# Side-chain requirements of a minibinder against an IS110 family transposase

The binder covered a patch of helices and loops on an IS110 family transposase from Actinomycetes. This surface was rich in arginine and histidine, interspersed with a few nonpolar and acidic side chains.

Target sequence: MTVIIGMDPHKRSATIEIINQSATILATGRYGTDAAGYREMVTAAQQFPDRVWAIEGCNGVGRHLAHRLIHDGESVIDVPAKLSAQVRVFATGNGRKTDPVDAHSVALAALRSPNLRR

Starting minibinder, 83 residues: SEFERSLRKFKEDAFALAREVKNTDLSDKQISTKMFDIALDLNEFLYDNGMGPRATFEFTRALAIGAGSEQLARVAAELAARA

Modelled complex:
Amino acid sequence: MTVIIGMDPHKRSATIEIINQSATILATGRYGTDAAGYREMVTAAQQFPDRVWAIEGCNGVGRHLAHRLIHDGESVIDVPAKLSAQVRVFATGNGRKTDPVDAHSVALAALRSPNLRR
Amino acid sequence: SEFERSLRKFKEDAFALAREVKNTDLSDKQISTKMFDIALDLNEFLYDNGMGPRATFEFTRALAIGAGSEQLARVAAELAARA
């Protein structure tokens, strides 16, 4: 069963949330974006052999992580920030511009949007 | 300067990798992975100095060229091109 790993990348860290196809949260974690943090993150993901990474903004702050994952043979999809923000509005009823986008909203956006998959 | 001093560490990492490439029969994939490890570590340093994520791959390529290994420079150029 394919899990979705939603990632909310930042300058020094990336937060992930791993969900199944029923949107049940299986794991979460926060990792550094350096080589050591990347290895820890991938190690945690290996417990789910059938997995897809959903990253908010693969051309932004998470660009290097997205390209490293692709380099390592991982399946990666780009979640536009507009889409994850829309998901957060539905979940909270409050989509204020200043609210942080979280890994949950990214994972849900990917789960609910089959057109993002390539 | 502090910037130049910090960059020296990454230059030393690239030089060490160039020596490894010369002395060991590493595949292009193995070289790519090791160069990418340097790039991930470098990314945080570049952000601290006001540069965005696109700069990381260009600086990684510059480090490979400066290390004087033709094979390392070729692999780093391929990484930058895919980025």
């Amino acid at each position: 069963m394919t899990v979705i790993i939603g990632m909310d990348p930042h300058k020094r860290s990336a937060t992930i949330e791993i969900i199944n196809q029923s949107a049940t949260i299986l794991a979460t974690g926060r990792y550094g974006t350096d080589a050591a943090g990347y290895r820890e993150m991938v190690t945690a993901a290996q417990q789910f052999p059938d997995r897809v990474w959903a990253i908010e903004g693969c051309n932004g702050v998470g660009r290097h992580l997205a390209h490293r994952l692709i380099h390592d043979g991982e399946s990666v999809i780009d979640v536009p920030a507009k889409l994850s923000a829309q998901v957060r509005v539905f979940a909270t009823g409050n989509g204020r511009k200043t609210d942080p986008v979280d890994a949950h909203s990214v994972a849900l956006a990917a789960l609910r949007s089959p057109n993002l998959r390539r | 300067s502090e910037f130049e001093r910090s960059l020296r560490k990454f230059k030393e990492d690239a030089f060490a990798l160039a020596r490894e490439v010369k002395n060991t029969d590493l595949s292009d994939k193995q070289i790519s992975t090791k160069m990418f490890d340097i790039a991930l570590d470098l990314n945080e340093f570049l952000y601290d100095n006001g540069m965005g994520p696109r700069a990381t791959f260009e600086f990684t390529r510059a480090l490979a060229i400066g290390a004087g290994s033709e094979q390392l420079a070729r692999v780093a150029a391929e990484l930058a091109a895919r980025a």

All structures and effects on binding came from computation, not experiment.

The binder's second helix supplied most of the contacts, running from target His71 past His64 to Arg12. Each design was made from, and compared with, the best so far, termed the working design. Residues below are the binder's unless assigned to the target.

(1) S32D/F36L changed Ser32, which lay against target His71, and Phe36, which rested on target His67, Arg68 and His71. The prediction was that the pair greatly weakened binding. No reliable placement emerged, perhaps because leucine could not reproduce the ring's broad contact.

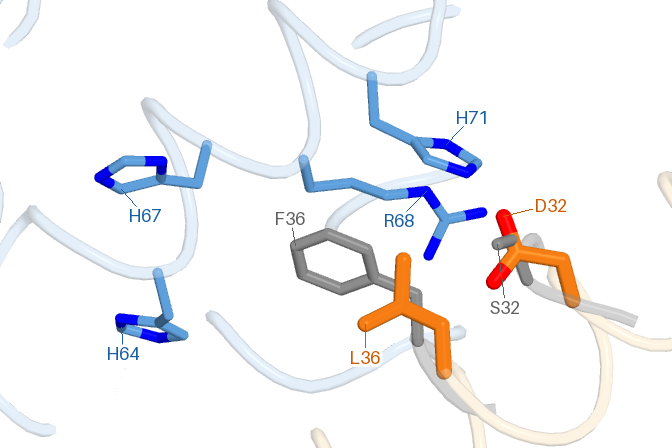
S32D/F36L on the earlier pose near target His67, Arg68 and His71, with old side chains gray, new ones orange and target residues blue. Dashes in these pictures mark polar contacts in a single prediction; the text follows the consensus of the predictions, so the two can differ.

(2) F36W/D37A enlarged that ring and trimmed Asp37, which formed salt bridges with target Arg39 and Arg68. Predicted affinity fell far below that of the working design. The complex was uncertain; crowding and lost charge pairing were both plausible causes.

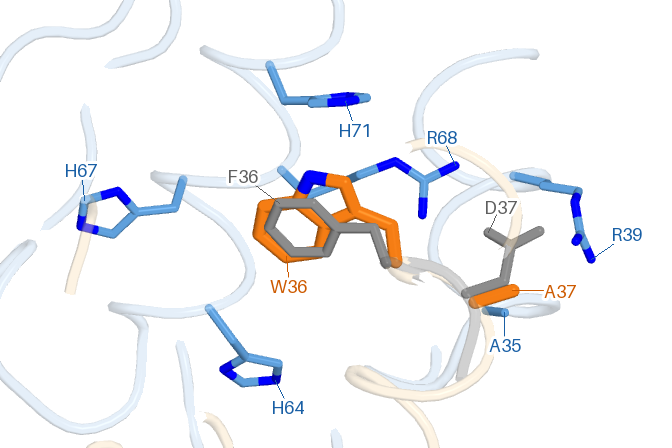
F36W/D37A on the earlier pose near target Arg39, Arg68 and His71.

(3) F57H/L79S replaced Phe57, which leaned on target His64, and Leu79, which grazed target His71. After these changes, the binder was expected to bind far more loosely. Its position was unresolved, possibly because polar substitutes undermined packing between its own helices.

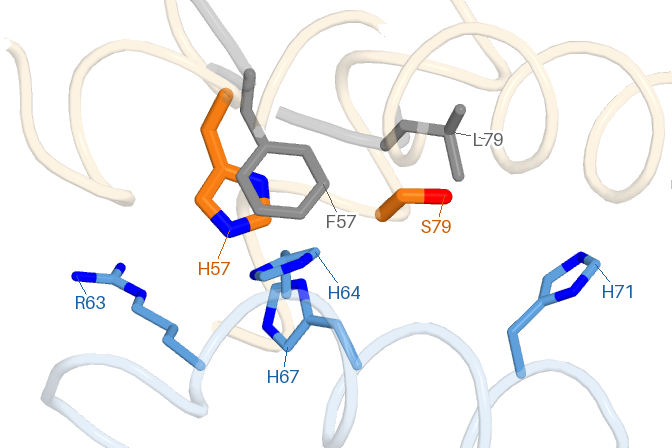
F57H/L79S near target His64 and His71.

(4) L40F/A83F altered Leu40, seated among target Asp34, Ala35, Tyr38, His64 and Arg68, and Ala83, whose backbone hydrogen-bonded to target Arg63. The main computed effect was a much weaker interaction. No dependable contacts emerged, although phenylalanine may have been too bulky for the Leu40 site.

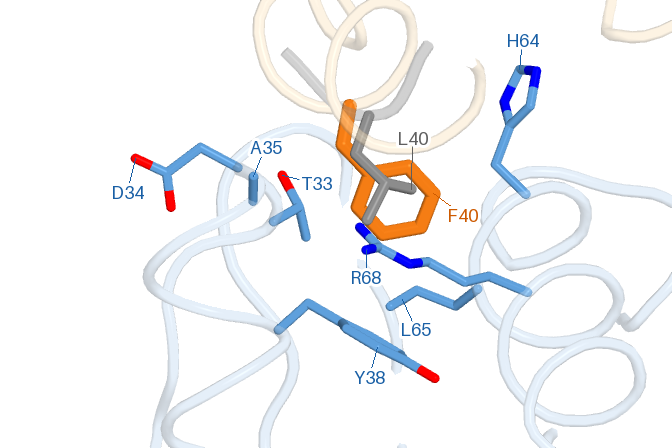
L40F near target Ala35, Tyr38 and His64.

(5) K29R/F36S exchanged Lys29, hydrogen-bonded to the backbone of target His71, and Phe36, which touched the same histidine. With both swapped in, the design ended up a far weaker predicted binder. It lacked a well-defined orientation, conceivably because serine left the ring's space empty.

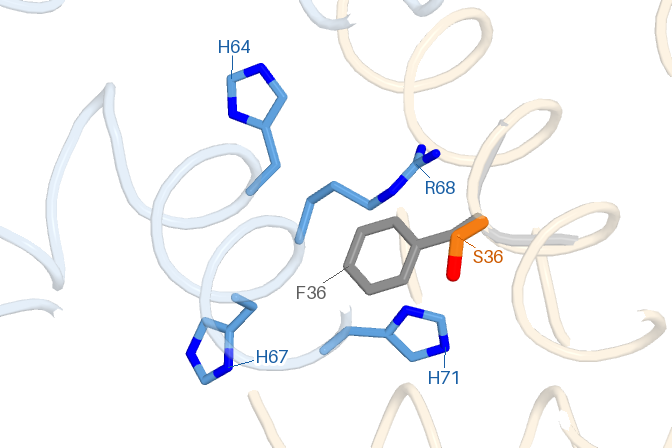
F36S on the earlier pose near target His67, Arg68 and His71.

(6) F36H/D48E changed the ring beside target His67 and lengthened Asp48, a salt-bridge partner of target Arg12. The variant was modelled as a severely compromised binder. Its contacts could not be assigned; since glutamate kept the charge, the smaller, more polar ring seemed the likelier cause.

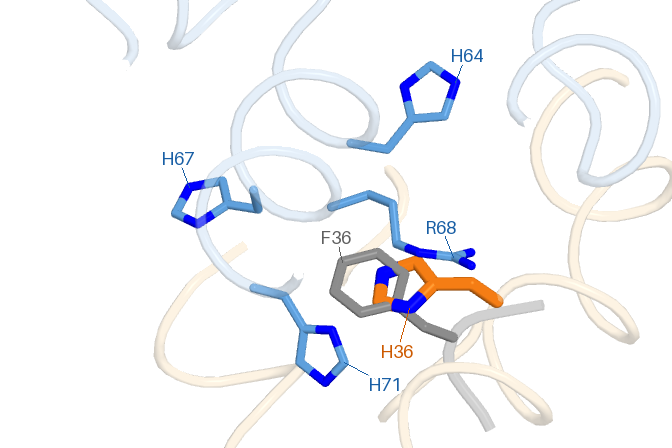
F36H on the earlier pose near target His67, Arg68 and His71.

(7) F36L/D37T replaced two neighbours that both engaged target Arg68. The calculation suggested greatly weakened binding. No convincing complex formed, perhaps because that arginine lost its aromatic and acidic partners together.

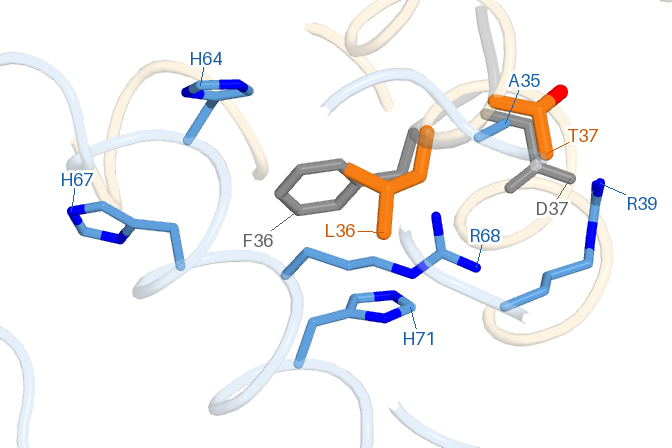
F36L/D37T on the earlier pose near target Arg39, Arg68 and His71.

(8) L40P/L79I changed the leucines that met target Tyr38 and skimmed target His71, respectively. Computed affinity trailed that of the working design by a wide margin. The binding geometry was undetermined, but proline, which lacks a backbone amide hydrogen, probably disturbed the second helix.

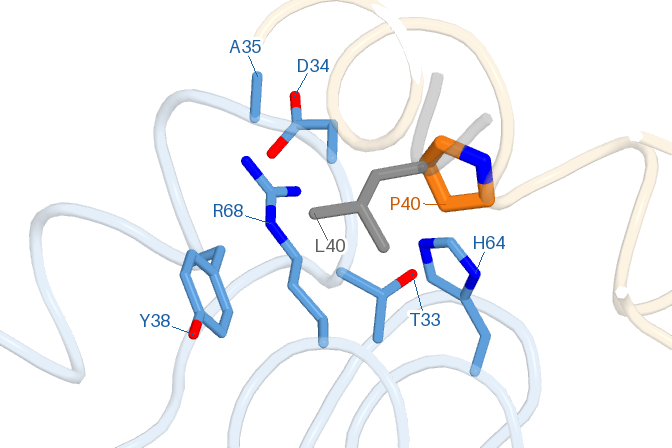
L40P near target Ala35, Tyr38 and His64.

(9) D37W/D41H removed Asp37, paired with target Arg39 and Arg68, and Asp41, which hydrogen-bonded to the target's Ala35 backbone near its Asp34. Afterwards, binding was predicted to be much looser. No credible arrangement was found; bulky rings may have fitted poorly while sacrificing the salt bridges.

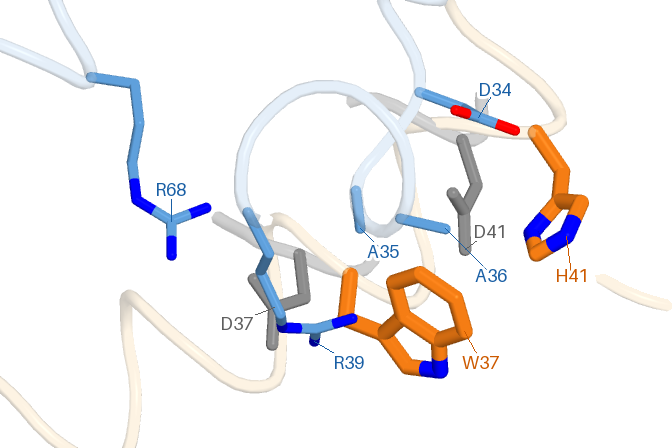
D37W/D41H on the earlier pose near target Asp34, Ala35, Arg39 and Arg68.

(10) L40E/F57I altered two nonpolar residues touching target His64. The key prediction was a sharply weakened interaction. The interface remained undefined, though burying glutamate near target Asp34 would plausibly have been costly.

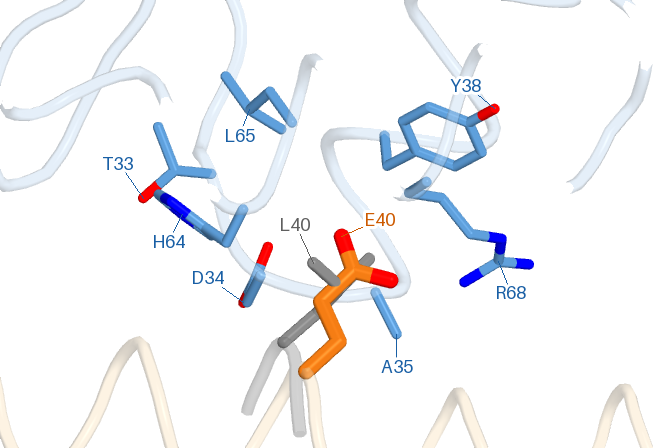
L40E on the earlier pose near target Asp34, Tyr38 and His64.

(11) N43L/E44N replaced Asn43, hydrogen-bonded to target His64, and Glu44, which formed a salt bridge with target Arg12 but lay near the like-charged target Asp34. The swap yielded a far stronger predicted binder, which became the working design. Leu43 rested on target His64 and Asn44 on target Arg12. New hydrogen bonds joined Ser32 to target His71 and the Met51 backbone to target His64, while Asp48 lost its salt bridge. Nonpolar packing on the histidine, reduced repulsion, or both may have helped.

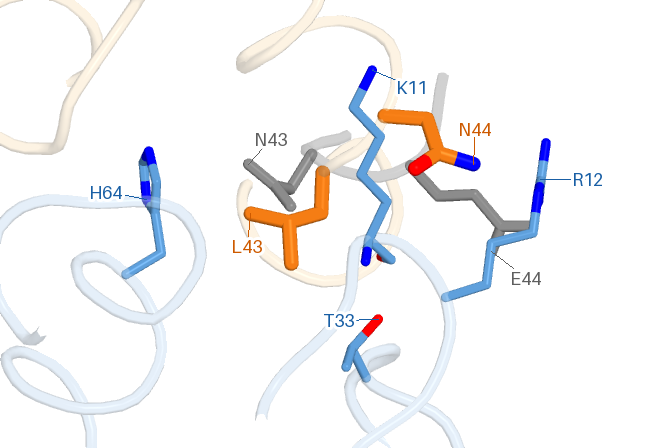
N43L/E44N near target Arg12, Thr33 and His64.

(12) A14F/D41N changed Ala14, which had no persistent target contact, and Asp41, beside target Asp34 and Ala35. In the model, this variant behaved as a much poorer binder. Asn41 kept the backbone hydrogen bond without the repulsion, and Phe14 made no lasting contact. The interface did not explain the loss; the large ring may have strained the binder's fold.

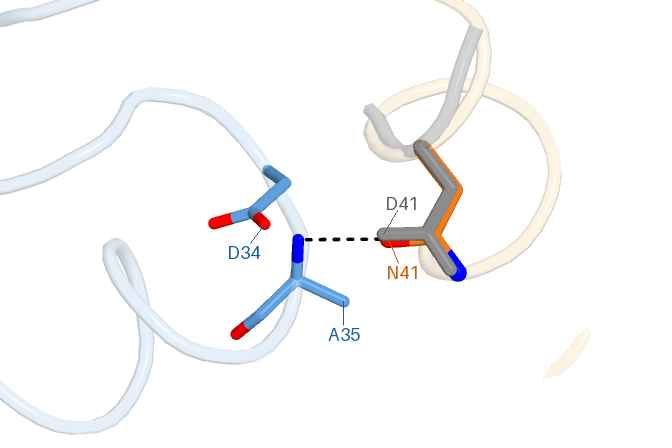
D41N near target Asp34 and Ala35.

(13) S69N/E78S altered a loop residue and a fourth-helix residue, neither in regular contact with the target. Binding was expected to weaken greatly. Neither replacement engaged the target, yet among other shifts Met51 lost its hydrogen bond and Pro53 left target Arg63 and His67, suggesting an indirect effect.

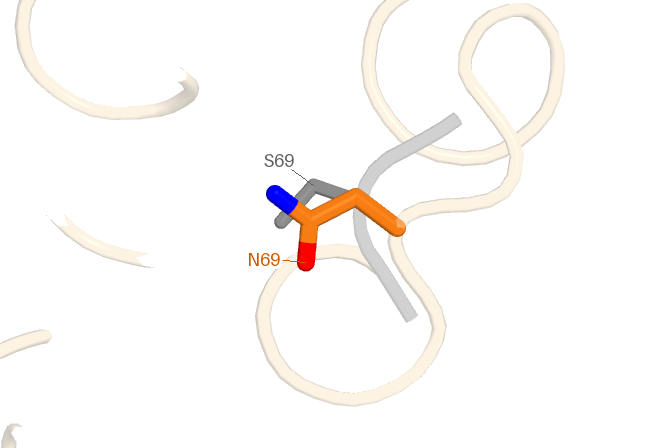
S69N, with no target residue close enough to draw.

(14) L43Y/L46M replaced Leu43, lying on target His64, and Leu46, which only brushed it. Modelled affinity was far below that of the working design. Tyr43 additionally reached target Lys11 and Val61, hydrogen-bonding to the latter's backbone, while Met46 remained marginal. The Met51 hydrogen bond disappeared, so accommodating tyrosine may have cost more than its contacts repaid.

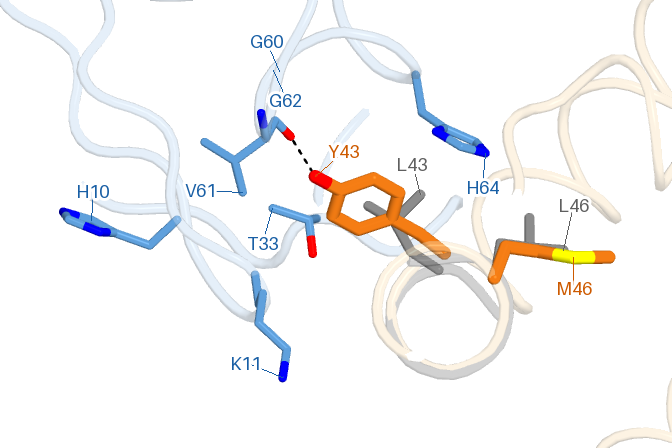
L43Y/L46M near target Lys11, Val61 and His64.

(15) N44E/S69N changed Asn44, which touched target Arg12, and the noncontacting Ser69. After both changes, the binder was predicted to hold far more loosely. Glu44 regained its salt bridge and Tyr47 hydrogen-bonded to the backbone of target Gly60, but the Met51 and Pro53 losses of design 13 recurred. This cast suspicion on the shared S69N.

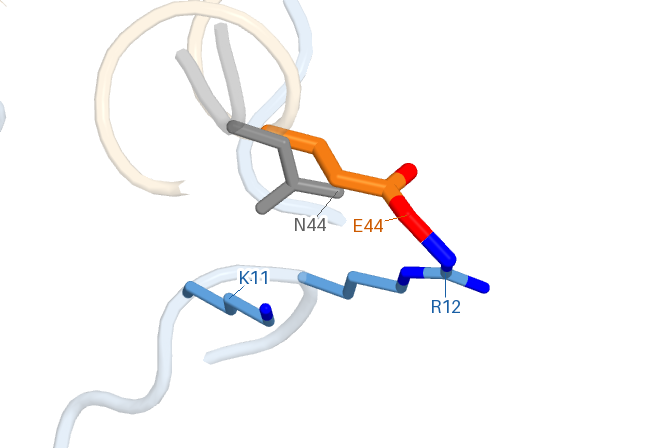
N44E near target Lys11 and Arg12.

(16) F36I/L43F altered Phe36, against target His67, Arg68 and His71, and Leu43, against target His64. The essential result was a much weaker computed interaction. The binder could not be placed with confidence; losing one ring or adding the other could have spoiled the fit.

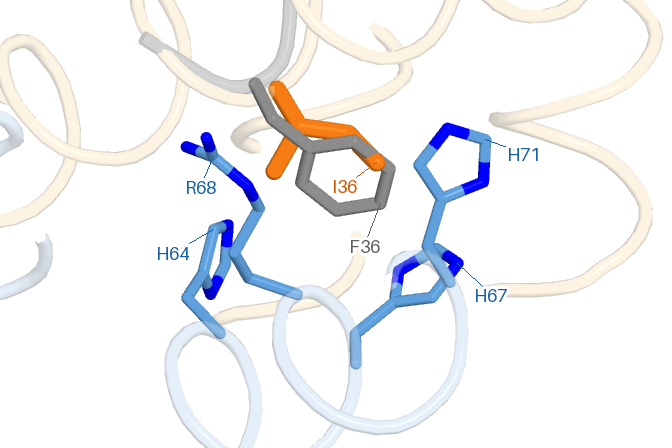
F36I near target His67, Arg68 and His71.

(17) D37N/T56M neutralized the partner of target Arg39 and Arg68 and enlarged Thr56, which touched target His64. These substitutions left a far weaker binder in the prediction. Its contacts were indeterminate, but asparagine's inability to form salt bridges offered one explanation.

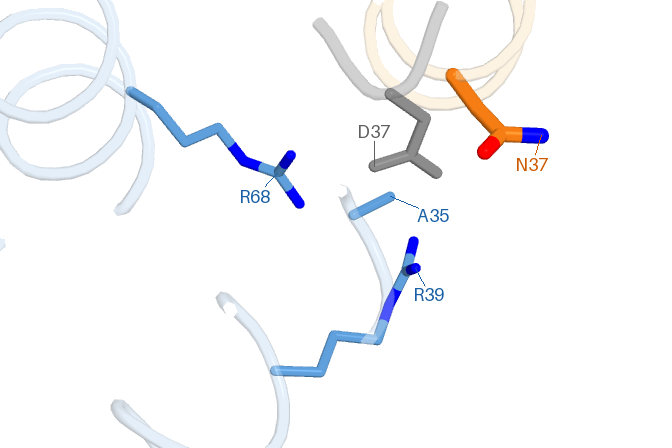
D37N on the earlier pose near target Ala35, Arg39 and Arg68.

(18) F36L/N44Q changed the ring beside target His71 and the amide beside target Arg12. The variant emerged as a greatly impaired binder in the calculation. It sat differently, with Leu36 on target Phe90 and Gly93, and Gln44 on target Ser113 and Asn115. The move suggested that the original site had lost an anchor.

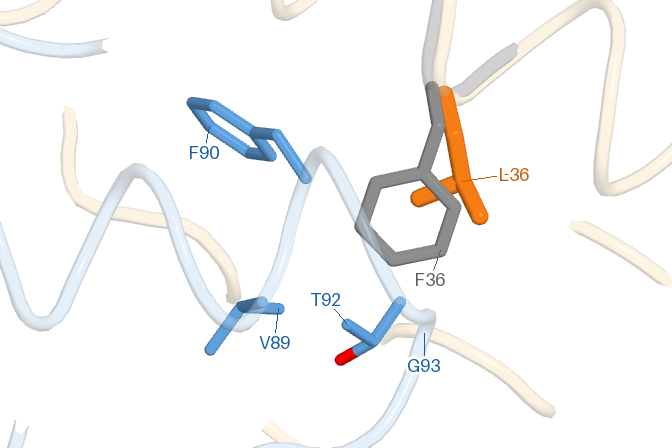
F36L near target Phe90 and Gly93, with the old binder laid onto the new pose.

(19) D41N/N44E replaced Asp41, beside target Asp34 and Ala35, and Asn44, on target Arg12. The prediction was that binding strengthened, and both changes were kept. Asn41 retained the backbone hydrogen bond, Glu44 touched target Lys11 and formed a salt bridge with target Arg12, and Tyr47 reached target Gly60. Moving the negative charge from an acidic neighbour toward basic ones probably helped. By inference, A14F and S69N were the likelier liabilities in designs 12 and 15.

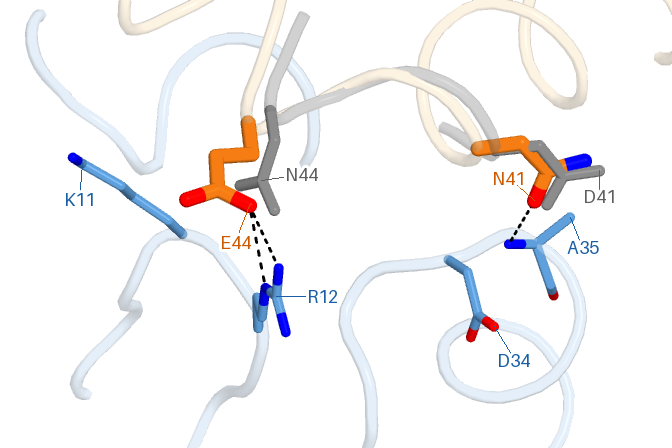
D41N/N44E near target Lys11, Arg12, Asp34 and Ala35.

Design 19 was the best overall, with a confidently modelled interface and far stronger predicted binding than the start. Because Glu44 had been restored, its only net changes were D41N/N43L.

Final sequence: SEFERSLRKFKEDAFALAREVKNTDLSDKQISTKMFDIALNLLEFLYDNGMGPRATFEFTRALAIGAGSEQLARVAAELAARA

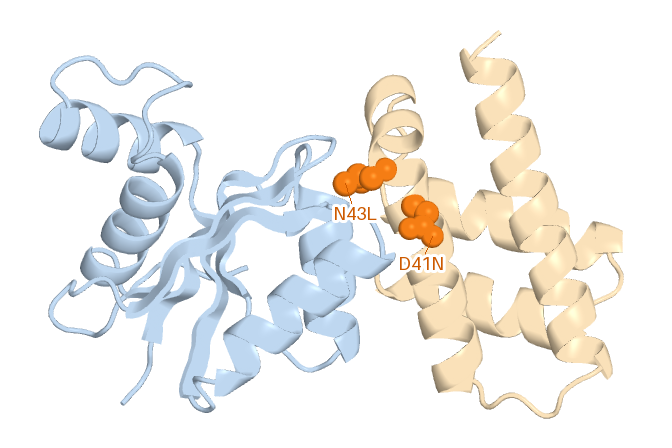
The final complex, with the target pale blue, the binder pale orange and side chains differing from the start as orange spheres.

The predictions favored a nonpolar centre on the second helix: phenylalanine at 36 against target His67, Arg68 and His71, leucine at 40 against target Ala35, Tyr38 and His64, and leucine at 43 on target His64. Around it, they favored matched charges, with Asp37, Glu44 and Asp48 facing target Arg68, Arg12 and Lys11, respectively, and a neutral hydrogen-bonding Asn41 near target Asp34. They disfavored designs that replaced Phe36, Asp37 or Leu40, put an aromatic ring at 43, or carried A14F or S69N away from the interface. Since every design paired two changes, these preferences for individual positions remained inferences.